Engineer: Which surface of the target does this antibody Fv cover? The target is the S23 ribosomal protein from Cyanobacterium aponinum.

Target sequence: MLVKKYLLKISDKGGRNHLGDYIRHLSMANGSLKELETHLMIVGRLGYLKEQELKVTLNKCEEIGRMLHSLIEKLSQNKKG

Starting design: VH: DVQLKQSGPGLVQPSQSLSITCTVSGFSLTSYFVHWVRQSPGKGLEWLGVIYIFGGTRYNAAFISRLTISKDNSKSQVFFKMNSLQANDTGIYYCGRLGSTSESTYWGQGTSVTVSS VL: DIQMTQTTSSLSASLGDRVTISCRASQDVFFRLNWYQQKPDGTVKLLIYYASLLQSGVPSRFSGSGSGTDYSLTISNLEQEDIATYFCQQGSSLPYTFGGGTKLEIK

Co-folded model of the target and the binder:
């Protein structure tokens, strides 16, 4: 959700502050995803999720994380600072 | 089936460059990272670097001055080049899909590299 | 960098035994801890991910546990095919780092 919103604003080349803000928001989204993964493991160990459900959900989180991280790396390459 | 197949020379002279090609199948380099790891007698397993979906790279600080990772998405190939090899660079070099989850983790067969004086 | 320590470098056990291999991280890795099996021919295979989740196709006699900085791999009912070196790896931050490995031999 947050990632999708900020992907649509990637083309702002005139504002270094705007690019830096995009990277910061994407990094916050990535941090939230990692926190979710940790919470999913805790919830799974408490018995609220079947192991297969946990595995599937963690794989989805990793897929999203690969896109987020790759986008952050791409935008950081384009940042002149 | 996911596979990473490695090619490249096994015997390298000191100060020479090592080049390994990792050819992947069963997945796209536009969807997954590829990491490089080596195993040496002196230091065990060491992570060397990664190439991301859009071509960005990160390198282990100990190797950044002499390591280059690149790829060709259309050929499904990842390229590893390390310069200025010394005897302590002897080991087995792996490419892999690595991470913290199982469905994304596969290793290549390894490339045995010997640096002889 | 996060340091990963496996204090046992080699281990001898009998067929049918239960063995436990420990791995300690220098800081919390938040369950992002993998266990690998390296066969004598050099092939490397994921056994356990997220500290305790079993990879597809891995026998259920393999199990993982732990949290925070302390993790372990347990192999119950040892079989001949379990002759290998076992490594832990943290996936919490780059550079990824590995334990020194534990070579398992069957008496």
């Amino acid at each position: 959700m947050l990632v999708k919103k900020y992907l649509l604003k990637i083309s702002d080349k005139g504002g270094r502050n705007h690019l830096g803000d995009y990277i910061r928001h994407l990094s916050m989204a990535n941090g939230s995803l990692k926190e979710l993964e940790t919470h999913l493991m805790i919830v799974g160990r408490l018995g609220y999720l079947k192991e297969q459900e946990l595995k599937v959900t963690l794989n989805k989180c990793e897929e999203i994380g690969r896109m987020l991280h790759s986008l952050i790396e791409k935008l950081s390459q384009n940042k002149k600072g | 089936d996911v596979q990473l197949k490695q090619s490249g020379p096994g015997l390298v002279q000191p100060s020479q460059s090592l080049s390994i090609t990792c050819t992947v199948s069963g997945f796209s380099l536009t969807s997954y990272f590829v990491h490089w790891v080596r195993q040496s007698p002196g230091k065990g397993l060491e992570w060397l670097g990664v190439i991301y979906i859009f071509g960005g790279t990160r390198y282990n600080a100990a190797f950044i001055s002499r390591l280059t990772i690149s790829k060709d998405n259309s050929k499904s190939q990842v390229f590893f080049k390390m310069n200025s090899l010394q005897a302590n660079d002897t080991g087995i070099y792996y490419c892999g899909r690595l991470g913290s989850t199982s469905e994304s983790t596969y290793w290549g067969q390894g490339t045995s590299v010997t640096v002889s004086s | 960098d996060i340091q990963m320590t496996q204090t046992t470098s080699s281990l001898s056990a009998s067929l049918g035994d239960r063995v436990t291999i420990s791995c300690r991280a220098s800081q919390d890795v938040f369950f992002r801890l993998n266990w690998y099996q390296q066969k004598p021919d050099g092939t490397v295979k994921l056994l356990i991910y997220y500290a305790s989740l079993l990879q597809s196709g891995v026998p259920s006699r393999f199990s993982g546990s732990g949290s925070g900085t302390d993790y372990s791999l347990t192999i119950s009912n040892l079989e001949q095919e379990d002759i290998a070196t076992y490594f832990c790896q943290q996936g919490s931050s780059l550079p990824y780092t590995f334990g020194g490995g534990t070579k398992l031999e069957i008496k």

Analyst: It covers a helical surface where charged and nonpolar side chains mix. VL sits mainly over target Lys34 to Leu58, and VH over target Leu58 to Lys74. Numbering is sequential along each chain and follows no antibody scheme. All structures and binding effects here are computed, not measured, and may be mistaken.

Engineer: What happens with VH Phe33→Leu + VL Leu53→Val + VL Leu54→Arg?

Analyst: VH Phe33 lies against target Arg66 and His69. VL Leu53 touches target Glu51, Leu54 and Lys55, and the VL Leu54 backbone hydrogen-bonds to that lysine. The candidate scores far below the starting design. It has no reliable bound arrangement, so the cause is unclear, though shrinking two packing residues may contribute.

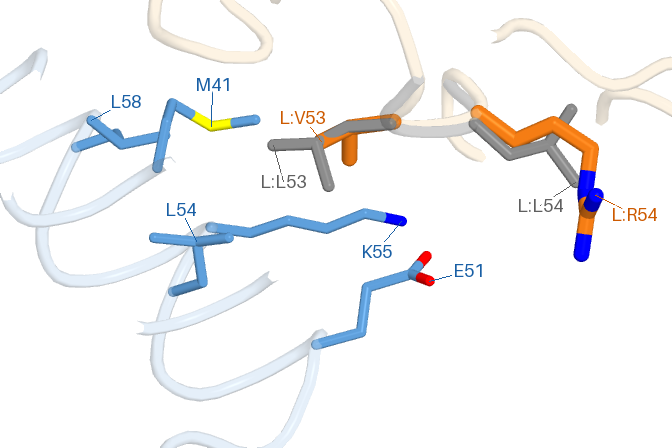
VL Leu53→Val + VL Leu54→Arg laid onto the earlier pose, with old side chains gray, new ones orange, and target residues including Glu51, Leu54 and Lys55 blue. In every panel, a dashed line is a polar contact in that particular model; a bond that most other predictions lack is treated as absent in the text.

Engineer: And VL Leu54→Ile alone?

Analyst: The leucine reaches target Lys55 through its backbone, and predicted binding is essentially unchanged. Isoleucine keeps that hydrogen bond, probably because it needs no particular side chain.

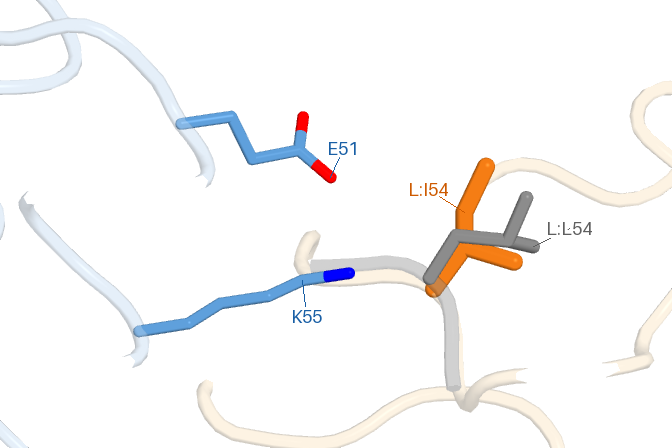
VL Leu54→Ile beside target Glu51 and Lys55.

Engineer: What about VH Phe33→Thr?

Analyst: Without the ring that rests on target Arg66 and His69, the candidate scores about level with the start. Threonine only grazes target Arg66 and Ser70, but VH Phe54 gains packing on target Leu7, and VH Arg58 on target Glu73, which may compensate.

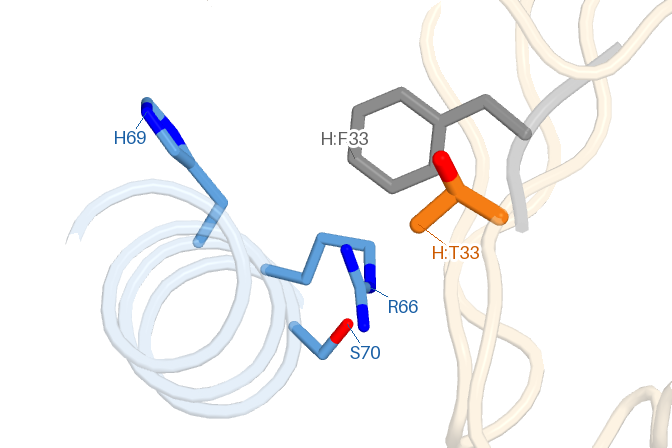
VH Phe33→Thr with target Arg66, His69 and Ser70.

Engineer: How does VH Tyr32→Asp fare?

Analyst: The tyrosine leans on target Arg66. The modelled interaction stays about as strong. Aspartate keeps the contact and adds a salt bridge, while VH Thr101 loses target Leu58. The cost of pulling water from both charges may cancel their attraction.

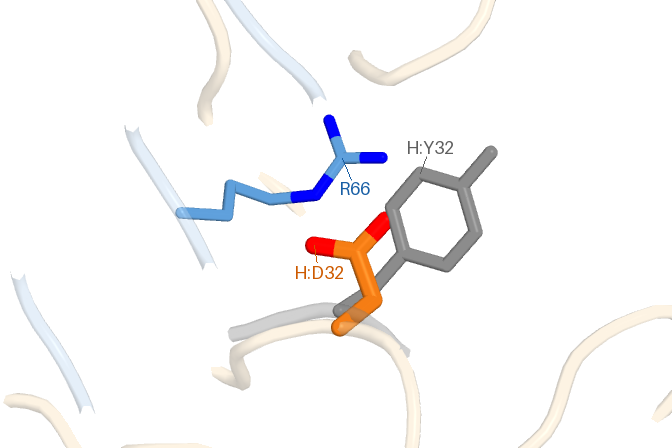
VH Tyr32→Asp next to target Arg66.

Engineer: Take VH Ile53→Thr + VH Ser104→Leu + VL Leu53→Val.

Analyst: VH Ile53 touches target Arg66 and Ser70, VH Ser104 hydrogen-bonds to target Glu62, and VL Leu53 covers target Glu51, Leu54 and Lys55. The combination is predicted to weaken binding greatly, and no dependable pose emerges. Leucine cannot make serine's side-chain bond, and VL Leu53→Val appears in a second steep drop, but neither suspect is isolated.

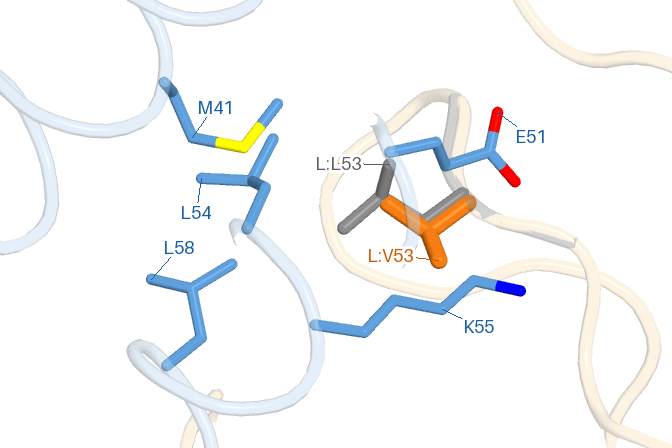
VL Leu53→Val overlaid on the earlier pose near target Glu51, Leu54 and Lys55.

Engineer: What does VL Tyr50→Leu do?

Analyst: The tyrosine hydrogen-bonds to target Glu37 and rests on target Met41 and Leu58. Predicted binding holds steady. Leucine loses the bond but keeps both nonpolar contacts, which may be what matters here. Contacts also shift in the third VH loop, where Thr101 now meets target Glu37.

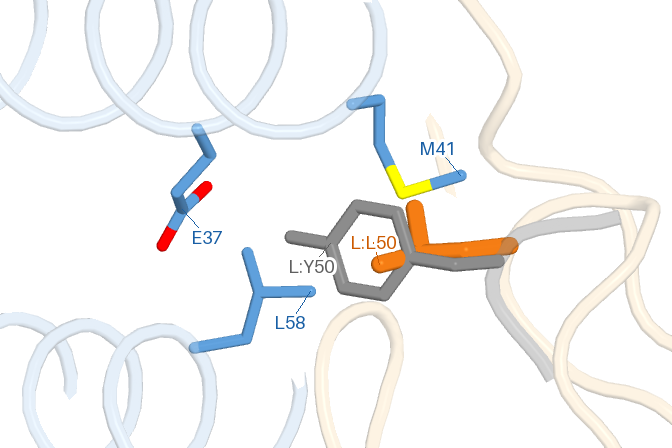
VL Tyr50→Leu among target Glu37, Met41 and Leu58.

Engineer: And VH Ile53→Val?

Analyst: The isoleucine contacts target Arg66 and Ser70, with a backbone hydrogen bond to the serine. This candidate scores much like the start. Valine merely brushes target Ser70, and VH Arg58 loses its salt bridge to target Glu73. The contacts don't explain why these losses cost so little.

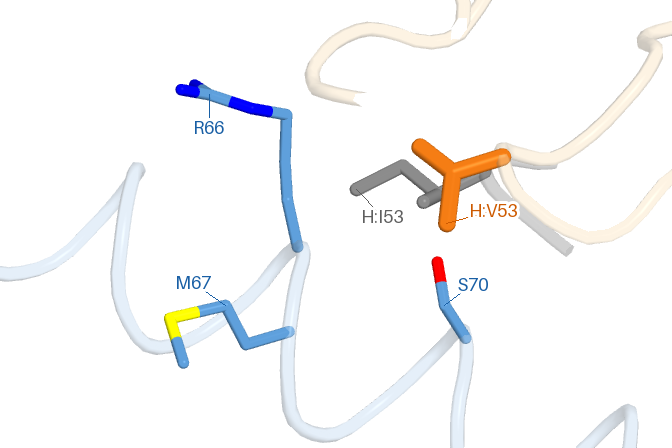
VH Ile53→Val with target Arg66, Met67 and Ser70.

Engineer: What about its neighbour, VH Phe54→His?

Analyst: The phenylalanine covers target Ser70, Leu71 and Lys74. The modelled interaction is about the same. Histidine makes only glancing contact with target Glu73 and Gln77, and the VH Arg58 salt bridge goes again, suggesting that neither the phenyl ring nor the bridge is essential.

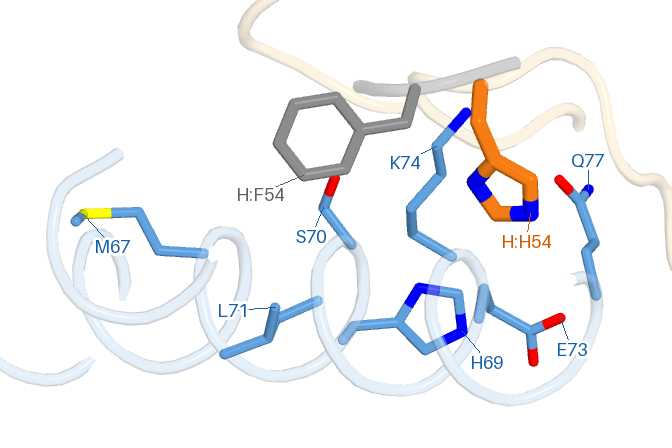
VH Phe54→His near target Ser70, Leu71, Glu73, Lys74 and Gln77.

Engineer: How about VL Ser52→Asn?

Analyst: The serine sits just within reach of target Met41 and Arg45. There is no real change in predicted binding. Asparagine is equally peripheral, so it probably has little to gain or lose.

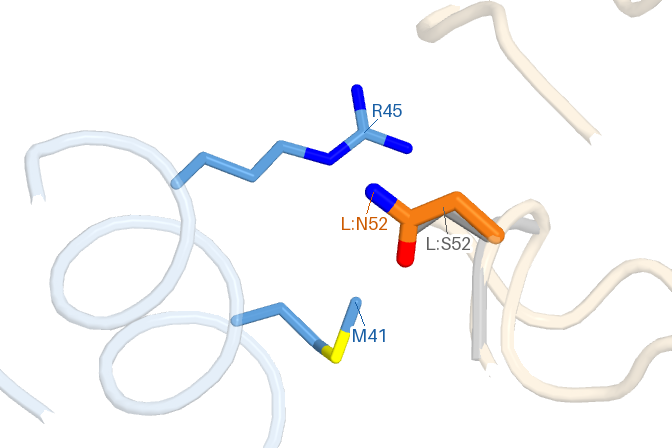
VL Ser52→Asn beside target Met41 and Arg45.

Engineer: What comes of VH Thr101→Ser?

Analyst: The threonine touches target Leu58 and Glu62 and hydrogen-bonds to the glutamate. The candidate scores on a par with the start, which remains the best design so far. Serine hardly reaches target Glu62, but the bond from VH Ser104 may suffice.

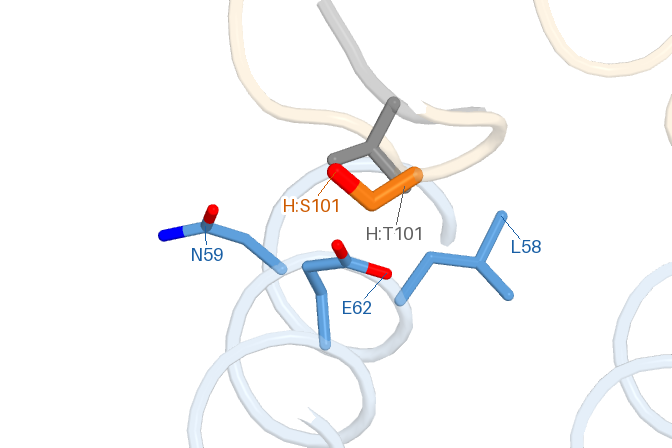
VH Thr101→Ser with target Leu58, Asn59 and Glu62.

Engineer: And VH Tyr52→Leu?

Analyst: The tyrosine lies on target Ser70 and Glu73. This substitution is predicted to strengthen binding and is carried forward. Leucine keeps both contacts and adds target His69. Elsewhere, VH Ile53 reaches target Met67, VH Ser100 hydrogen-bonds to target Glu62, and VH Thr101 trades packing for a bond to target Glu37. The smaller, branched side chain may let the loops settle more closely.

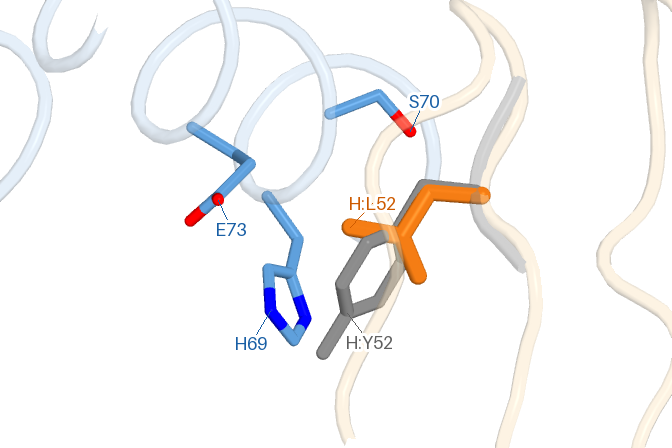
VH Tyr52→Leu against target His69, Ser70 and Glu73.

Engineer: On that background, what about VH Ile53→Leu + VH Ser102→Thr + VH Glu103→Asn?

Analyst: VH Ile53 touches target Arg66, Met67 and Ser70, VH Ser102 engages target Asn59 and Glu62, and VH Glu103 has no lasting partner. The modelled interaction gets stronger, making this the best design so far, with all three substitutions kept.

Leucine preserves the isoleucine's contacts, threonine adds target Leu58, and asparagine skims target Asn59. The extra methyl group may improve packing, and removing a negative charge near target Glu62 may ease repulsion, but no single substitution can be credited.

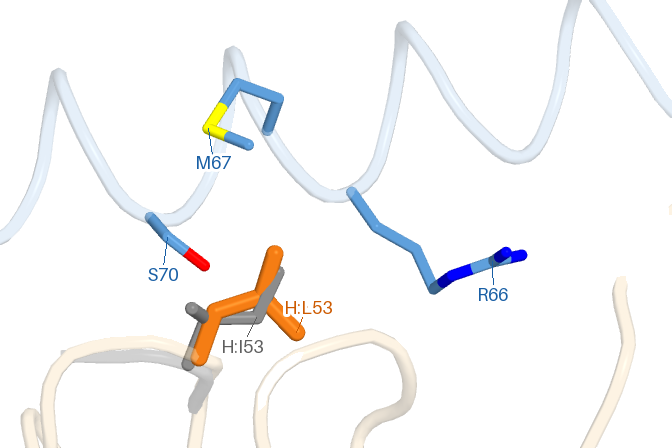
VH Ile53→Leu beside target Arg66, Met67 and Ser70.

Engineer: How does VL Phe30→Asp compare?

Analyst: The ring rests on target Thr38. The candidate scores below the best design so far. Aspartate still touches that threonine and even adds a hydrogen bond, so the likely cost is partly burying a charge where a nonpolar ring sat.

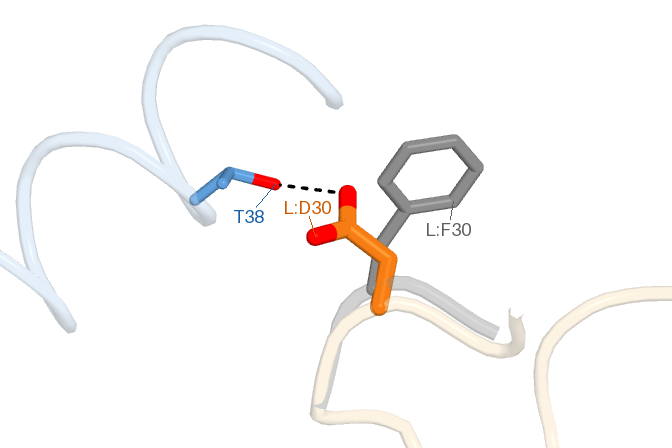
VL Phe30→Asp next to target Thr38.

Engineer: Consider VL Tyr49→Ile + VL Ser52→Val + VL Leu94→Tyr.

Analyst: All three make only faint contact: VL Tyr49 with target Lys55, VL Ser52 with target Met41 and Arg45, and VL Leu94 with target His69. The modelled interaction gets much weaker. The new tyrosine settles against that histidine, valine stays marginal, and isoleucine finds no steady partner. VH Thr101 and Thr102 lose their packing on target Glu37 and Leu58 respectively, so the harm may be indirect, though other contacts form.

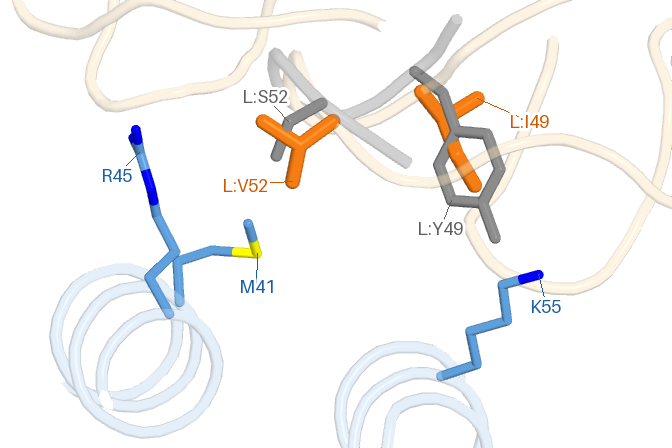
VL Tyr49→Ile + VL Ser52→Val with target Met41, Arg45 and Lys55.

Engineer: What happens with VL Tyr50→Lys?

Analyst: Here the tyrosine hydrogen-bonds to the backbone of target Glu37 and Thr38 and lies against target Met41 and Leu58. Lysine is predicted to weaken binding sharply, leaving no trustworthy pose. Since leucine is tolerated in the starting design, the likely problem is a charge on this nonpolar patch, despite the nearby glutamate.

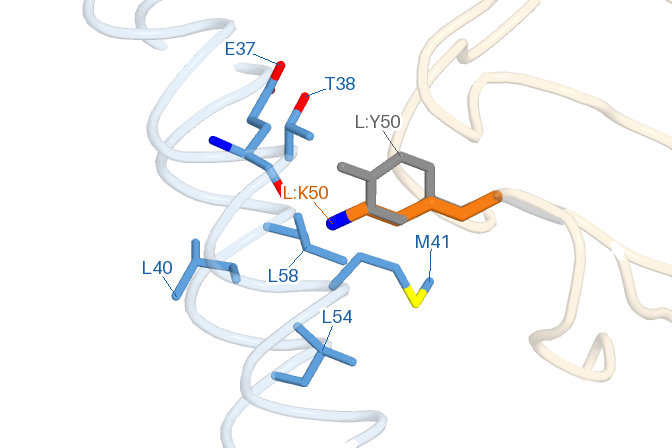
VL Tyr50→Lys placed on the earlier pose among target Glu37, Thr38, Met41 and Leu58.

Engineer: And VH Ser100→Gly + VL Phe31→Leu + VL Tyr49→Trp?

Analyst: The VH Ser100 backbone bonds to target Glu62, VL Phe31 spans target Thr38, Met41, Ile42 and Arg45, and VL Tyr49 grazes target Lys55. This candidate scores below the best design so far. Tryptophan gains packing on target Lys55, Leu58 and Asn59, but glycine loses its contact and leucine gives up target Thr38 and Ile42. Together the losses may outweigh the gain.

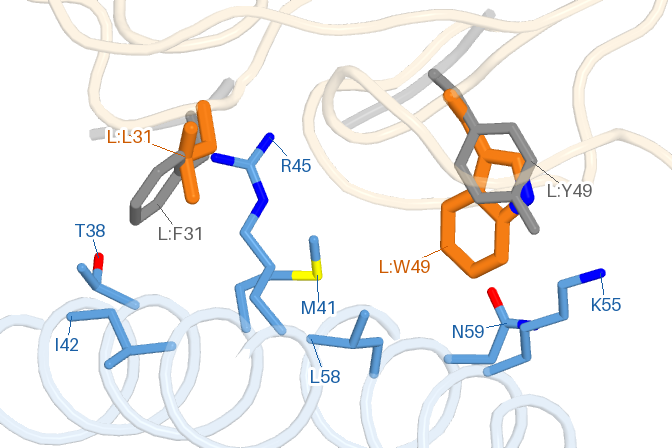
VL Phe31→Leu + VL Tyr49→Trp near target Thr38, Met41, Ile42, Lys55 and Leu58.

Engineer: What about VL Arg32→Thr + VL Tyr50→Ile + VL Leu53→Asn?

Analyst: VL Arg32 forms a salt bridge with target Glu37 and hydrogen-bonds to target Thr38 and the backbone of target Lys34. VL Tyr50 and Leu53 together cover target Met41, Glu51, Leu54 and Leu58. The modelled interaction becomes far weaker, with no credible placement. Threonine lacks arginine's reach and charge, and asparagine is polar where leucine is not, but the effects cannot be separated.

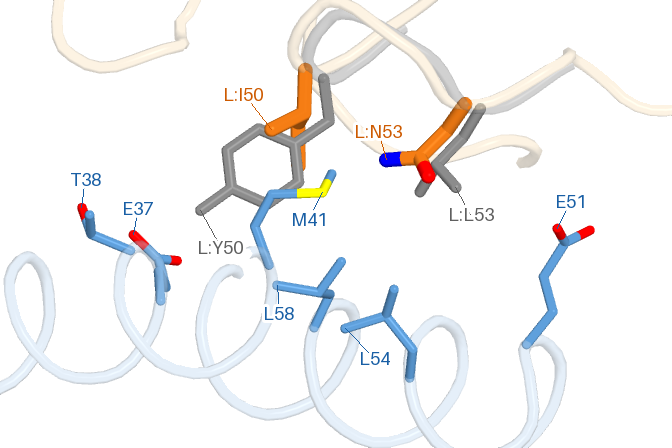
VL Tyr50→Ile + VL Leu53→Asn superimposed on the earlier pose by target Glu37, Met41, Leu54 and Leu58.

Engineer: How does VH Phe33→Tyr + VH Leu53→Glu + VH Phe54→Gly fare?

Analyst: VH Phe33 touches target Arg66 and His69, while VH Leu53 and Phe54 together cover target Arg66, Met67, Ser70, Leu71 and Lys74. The candidate scores far below the best design so far, and its bound position is uncertain. Adding a charge and removing a ring near target Met67 plausibly spoils the packing, though the tyrosine could also contribute.

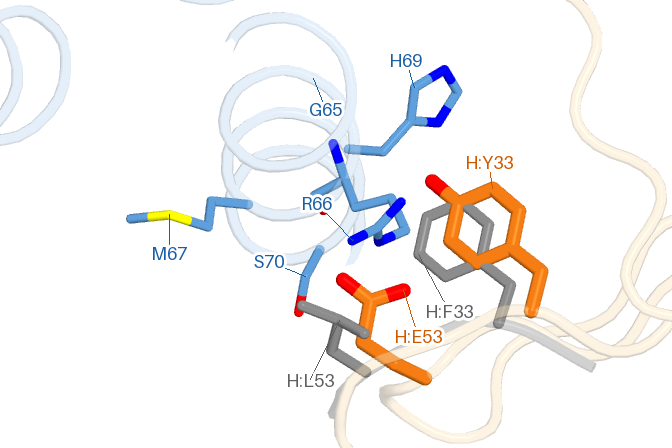
VH Phe33→Tyr + VH Leu53→Glu laid onto the earlier pose near target Arg66, Met67, His69 and Ser70.

Engineer: Which design comes out best overall?

Analyst: The one carrying VH Tyr52→Leu + VH Ile53→Leu + VH Ser102→Thr + VH Glu103→Asn, with VL unchanged. It scores far above the start, with moderate confidence in the predicted interface.

Its sequence is: VH: DVQLKQSGPGLVQPSQSLSITCTVSGFSLTSYFVHWVRQSPGKGLEWLGVILLFGGTRYNAAFISRLTISKDNSKSQVFFKMNSLQANDTGIYYCGRLGSTTNSTYWGQGTSVTVSS VL: DIQMTQTTSSLSASLGDRVTISCRASQDVFFRLNWYQQKPDGTVKLLIYYASLLQSGVPSRFSGSGSGTDYSLTISNLEQEDIATYFCQQGSSLPYTFGGGTKLEIK

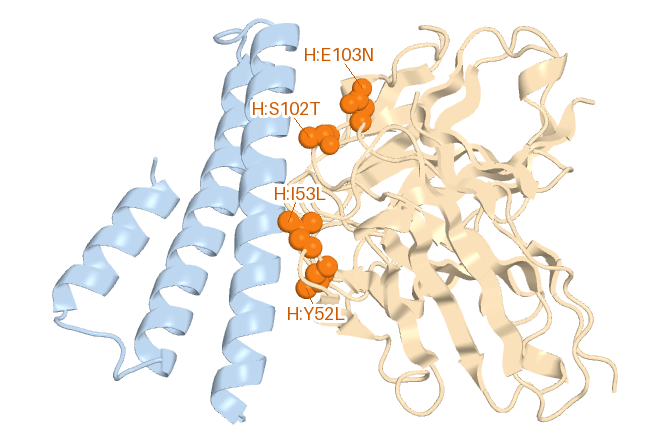
The whole final complex, with the target pale blue, the binder pale orange and side chains that differ from the start as orange spheres.

Engineer: So what does this target want from a binder?

Analyst: The predictions favor nonpolar cover from VH Leu52, Leu53 and Phe54 along target Arg66 to Lys74, although histidine at VH position 54 is tolerated in the starting design. Around target Glu62, they favor small, uncharged hydrogen-bonding residues: VH Ser100, Thr101, Thr102 and Ser104.

In VL, they favor keeping the Phe30 and Phe31 rings over target Thr38, and VL Arg32 paired with target Glu37. VL positions 50 and 53 appear to need sizeable hydrophobic side chains around target Met41. Support for VL positions 31, 32 and 53 comes only from contacts and combined substitutions.

They argue against aspartate at VL position 30, lysine at VL position 50, and stripping several packing residues at once. An added salt bridge or hydrogen bond does not by itself mean stronger predicted binding.